Engineer: The surface this nanobody covers is a patch of strands and loops on a PemK-like protein from Methanoregulaceae.

The target is: MSRYRKGDVILARIRISERGMAKIRPAVVIATLGEDLLLYPISHTPSWDQASVPLSLNDFIEGGLDILDDSHILTGQAVKISMSEVLGKKGRLSGPAMEILPTLTGP

The starting binder is: EVQLVESGGGLVQPGRSLTLSCAASGFLFDDYVAGWYRQAPGKQRELVAAIFDEGTLYADSVKGRFTISRDNAKNSIYLQMNSLRPEDTALYYCAAYDFRTELDYWGQGTQVTVSS

Predicted starting complex, target first:
Amino acid sequence: MSRYRKGDVILARIRISERGMAKIRPAVVIATLGEDLLLYPISHTPSWDQASVPLSLNDFIEGGLDILDDSHILTGQAVKISMSEVLGKKGRLSGPAMEILPTLTGP
Amino acid sequence: EVQLVESGGGLVQPGRSLTLSCAASGFLFDDYVAGWYRQAPGKQRELVAAIFDEGTLYADSVKGRFTISRDNAKNSIYLQMNSLRPEDTALYYCAAYDFRTELDYWGQGTQVTVSS
Repeated sequence: MSRYRKGDVILARIRISERGMAKIRPAVVIATLGEDLLLYPISHTPSWDQASVPLSLNDFIEGGLDILDDSHILTGQAVKISMSEVLGKKGRLSGPAMEILPTLTGP
Repeated sequence: EVQLVESGGGLVQPGRSLTLSCAASGFLFDDYVAGWYRQAPGKQRELVAAIFDEGTLYADSVKGRFTISRDNAKNSIYLQMNSLRPEDTALYYCAAYDFRTELDYWGQGTQVTVSS
């Protein structure tokens, strides 16, 4: 099986809130770090206090979700997870869709 | 009306096997992330196994011993639990989660007790 790579959209167990239970969520792979992945989570309901980028099926070059209306990439909430938390790959974003996402090089 | 009904729990000796079943009505399982969670007394609820499409995910504590599966014709999921240990004693819940709308549905739970 191919490993996941930058631009892939995956389903994985992700905790967004320290007080909340980790949930299976879609996310964009933004980097691979050994056996870990750095991700931006995808959510139907963006928060006013989080940076986000709208996502639609037109942003995918492979696969995708059946309905992505009101889906957003949560660019303010990068998360590192182990590959063992990944349920599977659901698609891949186009180069242009990836280019509009912030880099994680710091301020 | 959406319902998830678990069955197959019980009392078993360590090292034995059980199969849990969960039948859904009011929606189709194959459109959702389906899974099994468990909660032991005094502990937080934890994911045991999840399935969506062709992919599965397992808690580290059950890998190699438990297998989740789905039968779309019966609109059901199953958890095959082998090599059971006392630490597997818990109330087991069936759940379905739509990651697009963030809605979830939960069953009432079925008790599994592993004791000599």

Analyst: Every structure and binding effect here is predicted, not measured. Numbering runs sequentially along each chain, without an antibody scheme.

Engineer: Take binder mutations T to S at position 56 and Y to Q at 97. T56 grazes target V86 and L87, and Y97 grazes target K23 and I24. Is binding tighter or looser?

Analyst: Neither, by prediction, so the start stays. Both replacements remain marginal, and new contacts elsewhere, including binder D104's salt bridge to target K23, bring no evident gain.

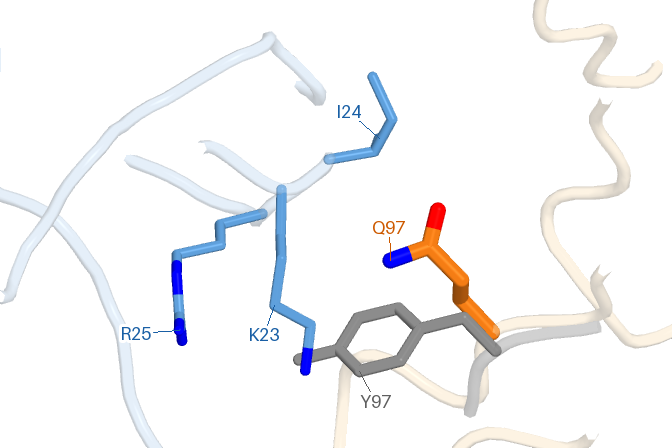
Y to Q at 97, old side chain gray and new orange, with target K23, I24 and R25 in blue. Only one of the repeated predictions is pictured each time, with dashes for its possible hydrogen bonds; the text follows the consensus of the predictions, so the two can differ.

Engineer: Do F to I at 52, G to E at 55 and R to T at 100 favour binding? F52 rests on target L11 and K90, G55 skims target L87, and R100 pairs with target D66.

Analyst: They are predicted to disfavour it, and no reliable pose emerges. Lost aromatic packing or charge pairing could be responsible.

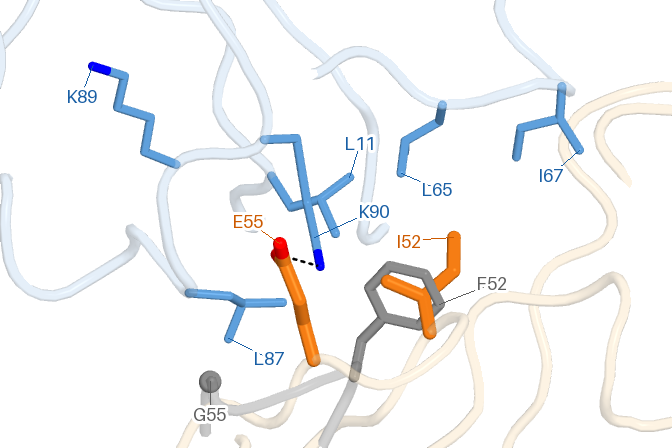
F to I at 52 and G to E at 55, with target L11, L87 and K90.

Engineer: Would A to Y at 50, L to R at 57 and Y to W at 97 hurt the grip? On the target, A50 brushes L87, L57 lies against E85 and L87, and Y97 grazes K23 and I24.

Analyst: Yes, modelled binding weakens. The placement is uncertain, but three larger side chains may crowd the interface.

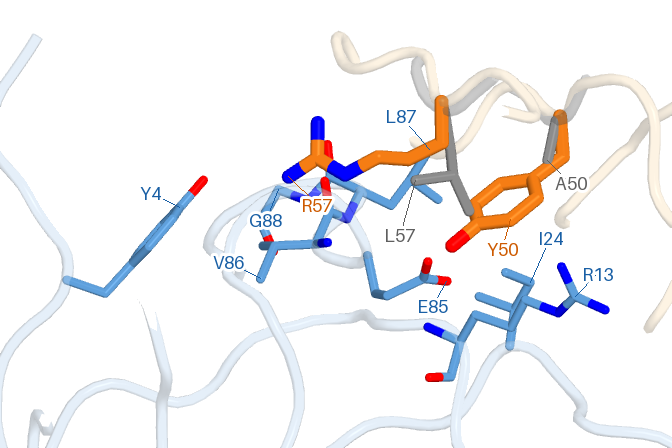
L to R at 57 and A to Y at 50, overlaid on the earlier pose, with target E85 and L87.

Engineer: Would ordering just L to F at 57, against target E85 and L87, give me a better binder?

Analyst: Yes, a better predicted binder, now the best design so far. F57 keeps those contacts and adds target R13 and I24, while framework Y37 and R45 meet target M21. The ring probably fills this space more fully.

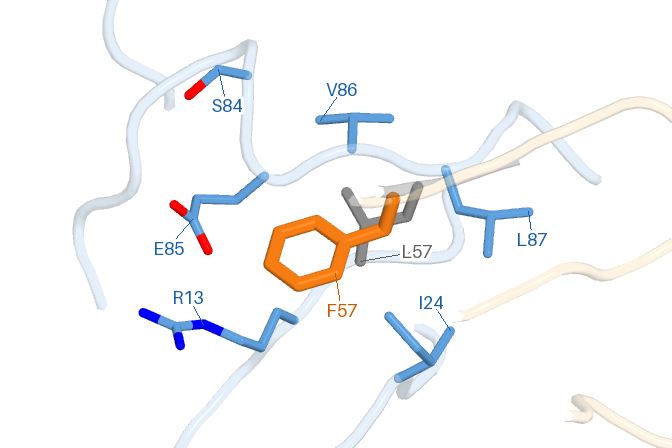
L to F at 57, with target R13, I24, E85 and L87.

Engineer: R to F at 100, which now leans on target D66 and I67: good idea or bad?

Analyst: Neither, really. Computed binding holds steady, so arginine stays. F100 lies against target H44 and I67, perhaps trading charge attraction for packing.

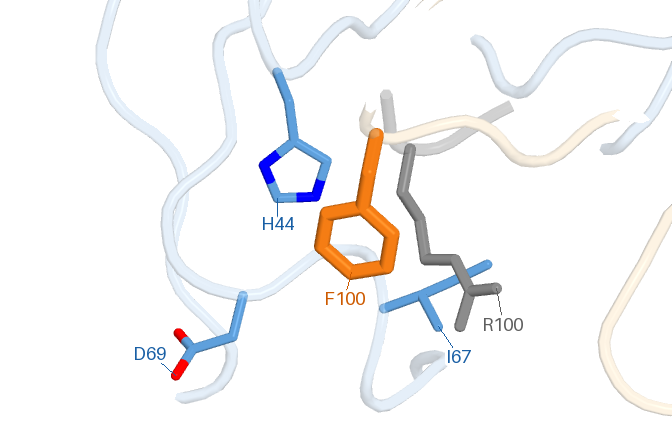
R to F at 100, the old binder overlaid on the new pose, with target H44 and I67.

Engineer: Is F to P at 99 an upgrade? That CDR3 ring sits on target L11, P26 and I67.

Analyst: No, a large predicted downgrade, without a dependable pose. Proline likely sacrifices hydrophobic contact and constrains the loop.

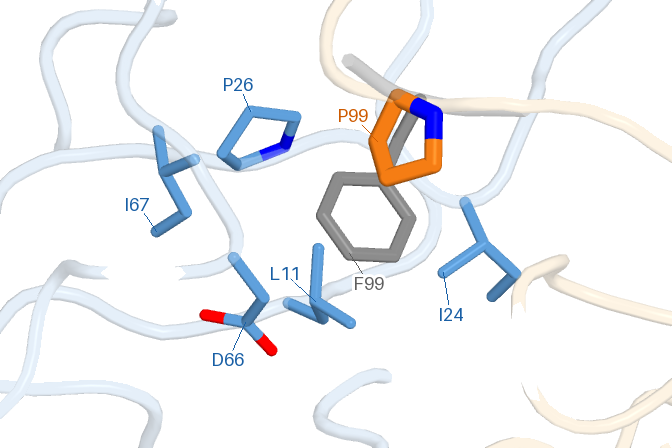
F to P at 99, with target L11, P26 and I67.

Engineer: Binder Y97 now rests against target K23. Does Y to R at 97 bind more tightly or loosely?

Analyst: Far more loosely, the prediction says. The geometry is unresolved, but a positive charge near target K23 and R25 may be repelled.

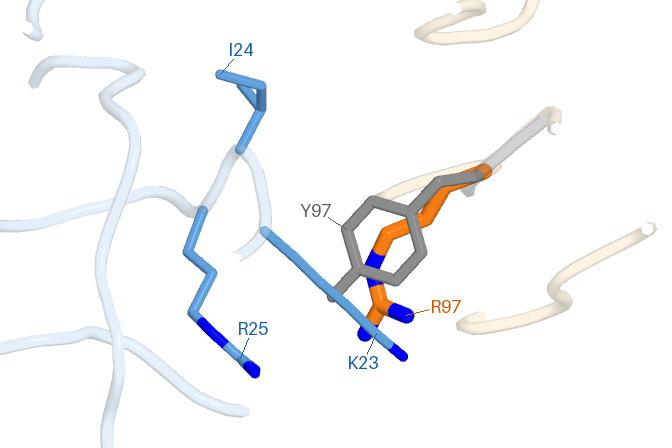
Y to R at 97, overlaid on the earlier pose, with target K23 and R25.

Engineer: Do V to M at 33, Y to H at 97 and E to T at 102 favour binding? On the target, V33 touches I24, Y97 touches K23, and E102 hydrogen-bonds to S43 and the H44 backbone.

Analyst: They strongly disfavour it in the model. With no trustworthy structure, the blame can't be divided.

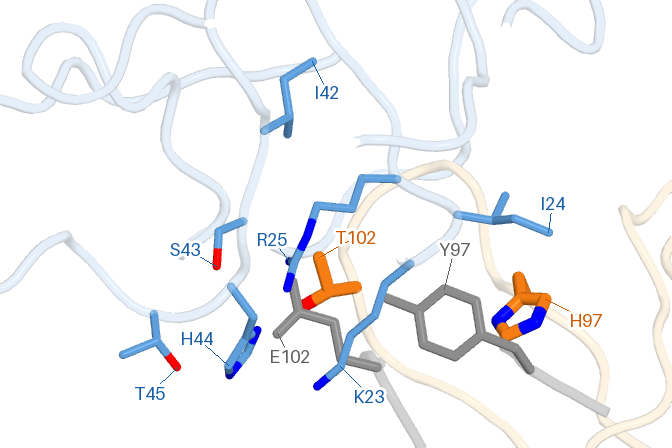
E to T at 102 and Y to H at 97, with target K23, S43 and H44.

Engineer: Would V to Y at 33, F to Y at 57 and D to Y at 104 hurt the grip? V33 and F57 share target I24, and D104 forms a salt bridge with target K23.

Analyst: Yes, predicted binding weakens sharply, leaving no settled pose. Crowding and the lost salt bridge are both plausible causes.

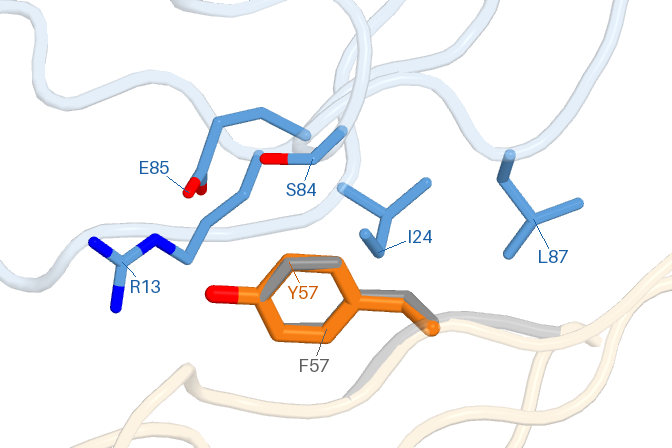
F to Y at 57, overlaid on the earlier pose, with target R13, I24 and L87.

Engineer: Would D to S at 31 and G to Q at 55 give me a better binder? D31 has no lasting contact, and G55 skims target L87.

Analyst: Yes, by prediction, and this mutant becomes the best design so far. Q55 lies along target L87 and G88 and hydrogen-bonds to K90, while S31 stays uninvolved. That suggests glutamine helps, though neither mutation appears alone.

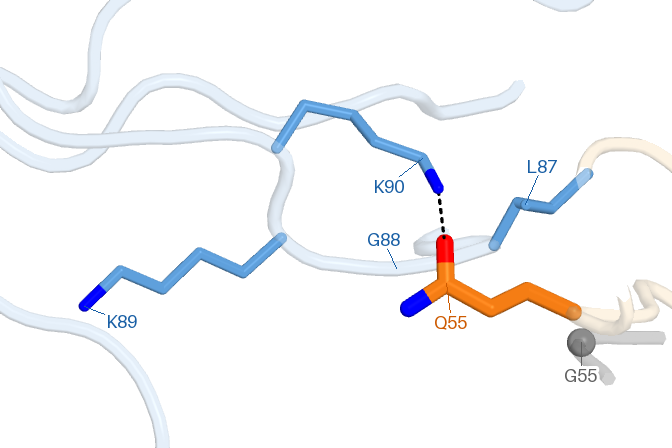
G to Q at 55, with target L87, G88 and K90.

Engineer: F to W at 52, E to S at 102 and D to T at 104: good idea or bad? On the target, F52 covers L11, L65, L87 and K90, E102 hydrogen-bonds to S43, H44 and T45, and D104 pairs with K23.

Analyst: Bad idea; computed binding plunges, and the pose is unclear. Tryptophan may be too bulky, and removing two acids probably costs polar contacts.

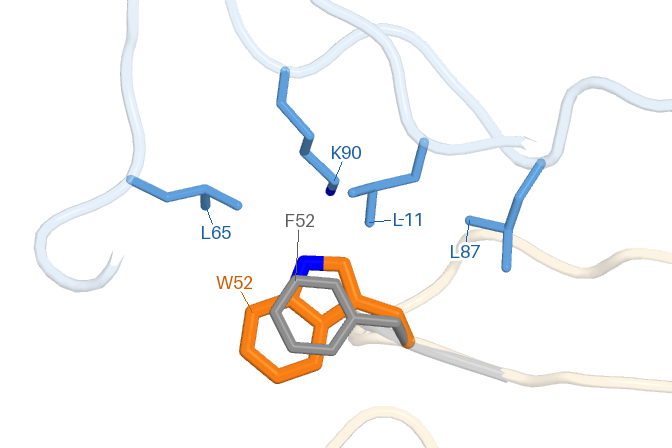
F to W at 52, overlaid on the earlier pose, with target L11, L65, L87 and K90.

Engineer: Is R to Q at 100 with E to K at 102 an upgrade? R100 touches target H44, I67 and the D66 backbone, and E102 holds target S43 through T45.

Analyst: No, a steep predicted downgrade, with no clear placement. Reversing the charge near target R25 may contribute.

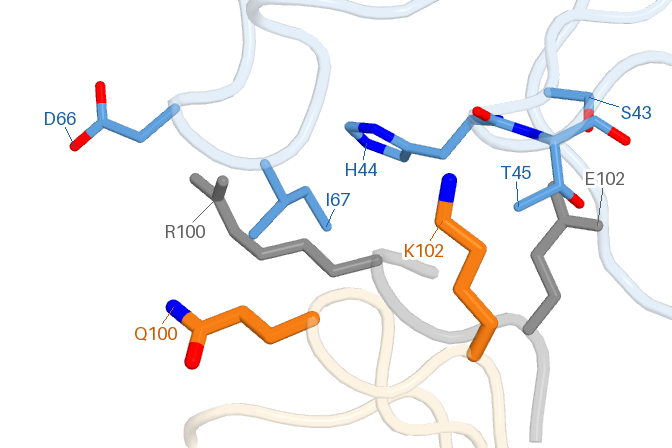
R to Q at 100 and E to K at 102, overlaid on the earlier pose, with target S43, H44 and D66.

Engineer: From those same arginine contacts, does R to Y at 100 alone tighten or loosen binding?

Analyst: It is expected to loosen it greatly. Y100 keeps the hydrogen bond to target D66's backbone, but binder F52, Q55 and F99 lose contacts with target L65, K90 and I67, respectively. Phenylalanine is tolerated in an earlier design, so ring size alone can't explain this; the hydroxyl or the changed background may shift the fit.

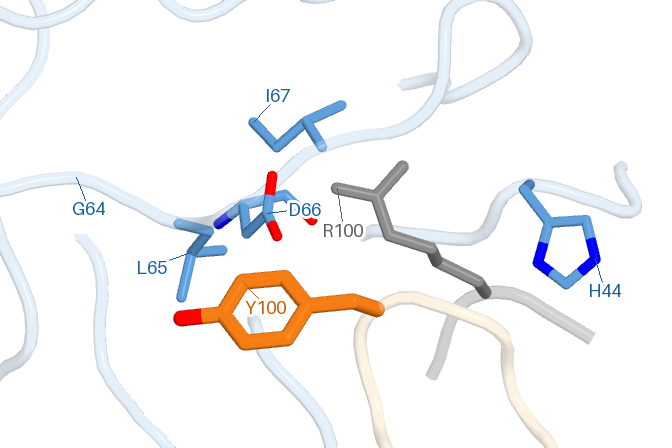
R to Y at 100, with target H44, D66 and I67.

Engineer: Does D to F at 104, the partner of target K23, favour binding?

Analyst: It heavily disfavours it in the prediction. No convincing pose results, but phenylalanine cannot form the salt bridge, which suggests the charge matters.

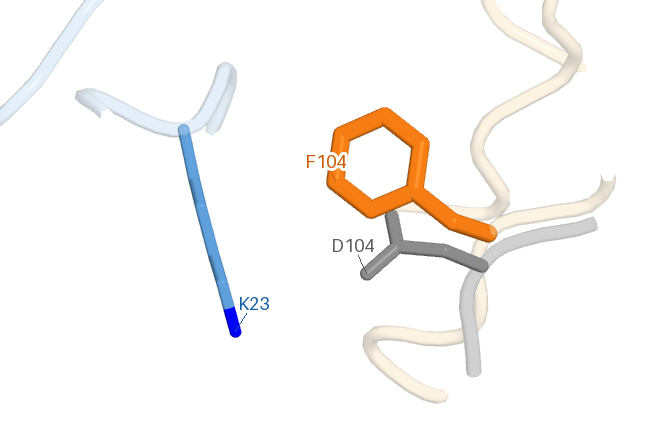
D to F at 104, with target K23.

Engineer: Would T to M at 56, which just brushes target L87, hurt the grip?

Analyst: No, modelled binding holds steady, and threonine stays. Methionine also only grazes L87, so, like serine, it probably contributes little.

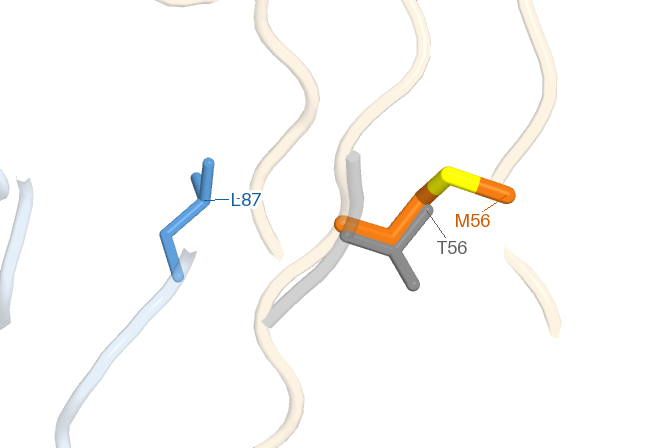
T to M at 56, with target L87.

Engineer: Would T to M at 56, F to Y at 57 and D to Q at 104 make a better binder? On the target, T56 brushes L87, F57 covers R13, I24, E85 and L87, and D104 pairs with K23.

Analyst: No, a far worse predicted binder, with no reliable placement. Methionine alone is neutral, so suspicion falls on the added hydroxyl, the lost charge, or both.

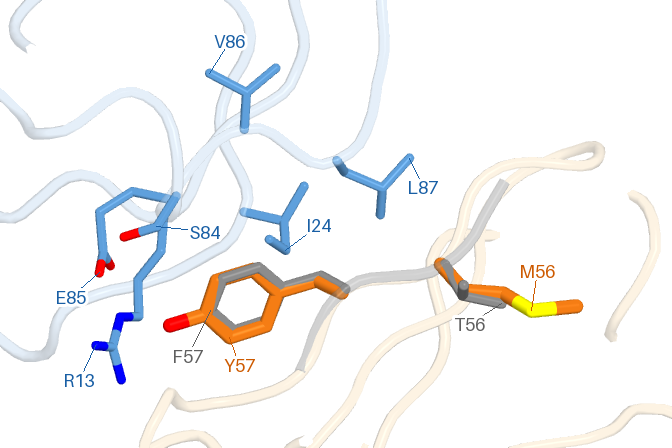
F to Y at 57 and T to M at 56, overlaid on the earlier pose, with target R13, I24 and L87.

Engineer: D to R at 30, F to Y at 99 and E to D at 102: good idea or bad? D30 has no stable contact, F99 sits on target L11, P26 and I67, and E102 holds target S43 through T45.

Analyst: Good idea; predicted affinity rises, making this the best design so far. Y99 covers target L11, P26 and L65, while R30 makes no lasting contact. Binder D102 and R100 form salt bridges with target R25 and D66, respectively. Better charge pairing may explain the gain, though no mutation is isolated.

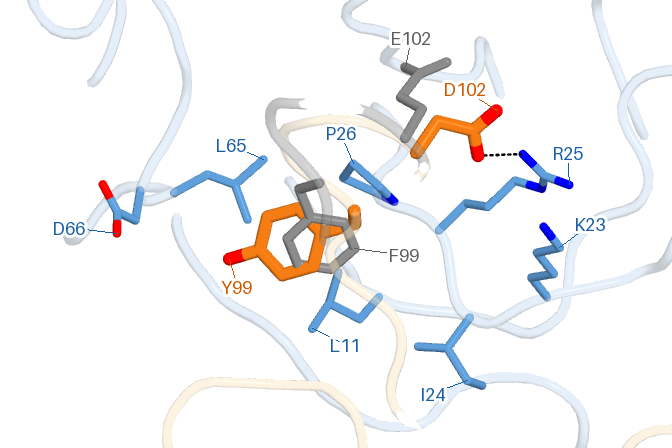
F to Y at 99 and E to D at 102, with target L11, R25, P26 and L65.

Engineer: Are D to I at 53, D to L at 98 and R to S at 100 an upgrade? D53 pairs with target K90, R100 pairs with target D66, and D98 has no consistent contact.

Analyst: No, a major predicted downgrade. The pose is uncertain, but losing those salt bridges is a likely cause.

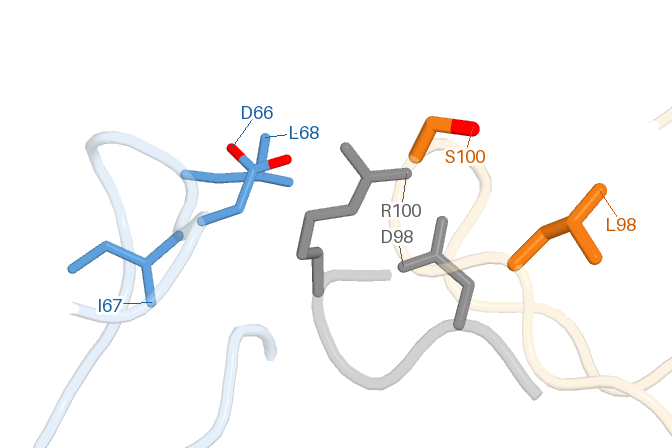
R to S at 100 and D to L at 98, overlaid on the earlier pose, with target D66 and L68.

Engineer: Which design comes out best overall?

Analyst: The one with D to R at 30, D to S at 31, G to Q at 55, L to F at 57, F to Y at 99 and E to D at 102. It is predicted to bind far better than the start, with a confidently modelled interface.

Its sequence is: EVQLVESGGGLVQPGRSLTLSCAASGFLFRSYVAGWYRQAPGKQRELVAAIFDEQTFYADSVKGRFTISRDNAKNSIYLQMNSLRPEDTALYYCAAYDYRTDLDYWGQGTQVTVSS

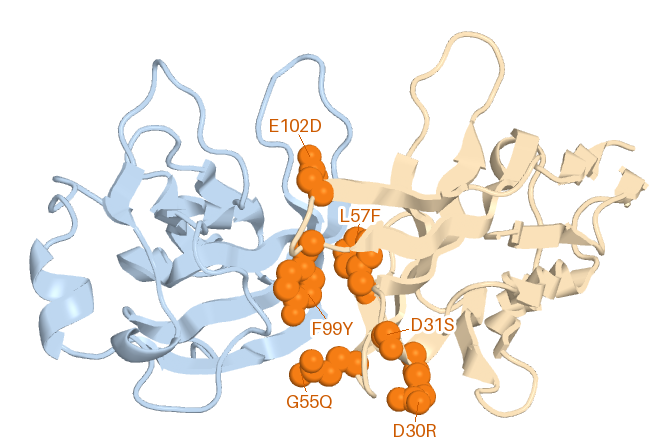
The final complex, target pale blue and binder pale orange, with side chains that differ from the start as orange spheres.

Engineer: So what does this target want from a binder?

Analyst: The predictions favour aromatic rings at binder positions 52, 57 and 99, covering target L11, I24, P26 and L87. F57 has the clearest support, since it improves the design by itself. Around those rings, they favour complementary charges: binder D53, D102 and D104 facing target K90, R25 and K23, and binder R100 facing target D66. Binder Q55 adds a hydrogen bond, while position 56 is tolerant.

They argue against arginine at 97, proline at 99, tyrosine at 100 and phenylalanine at 104. Extra bulk at 33, 50 or 52, tyrosine at 57 and losing the acid at 53 or 102 also look unfavourable, though that evidence comes only from combined mutations.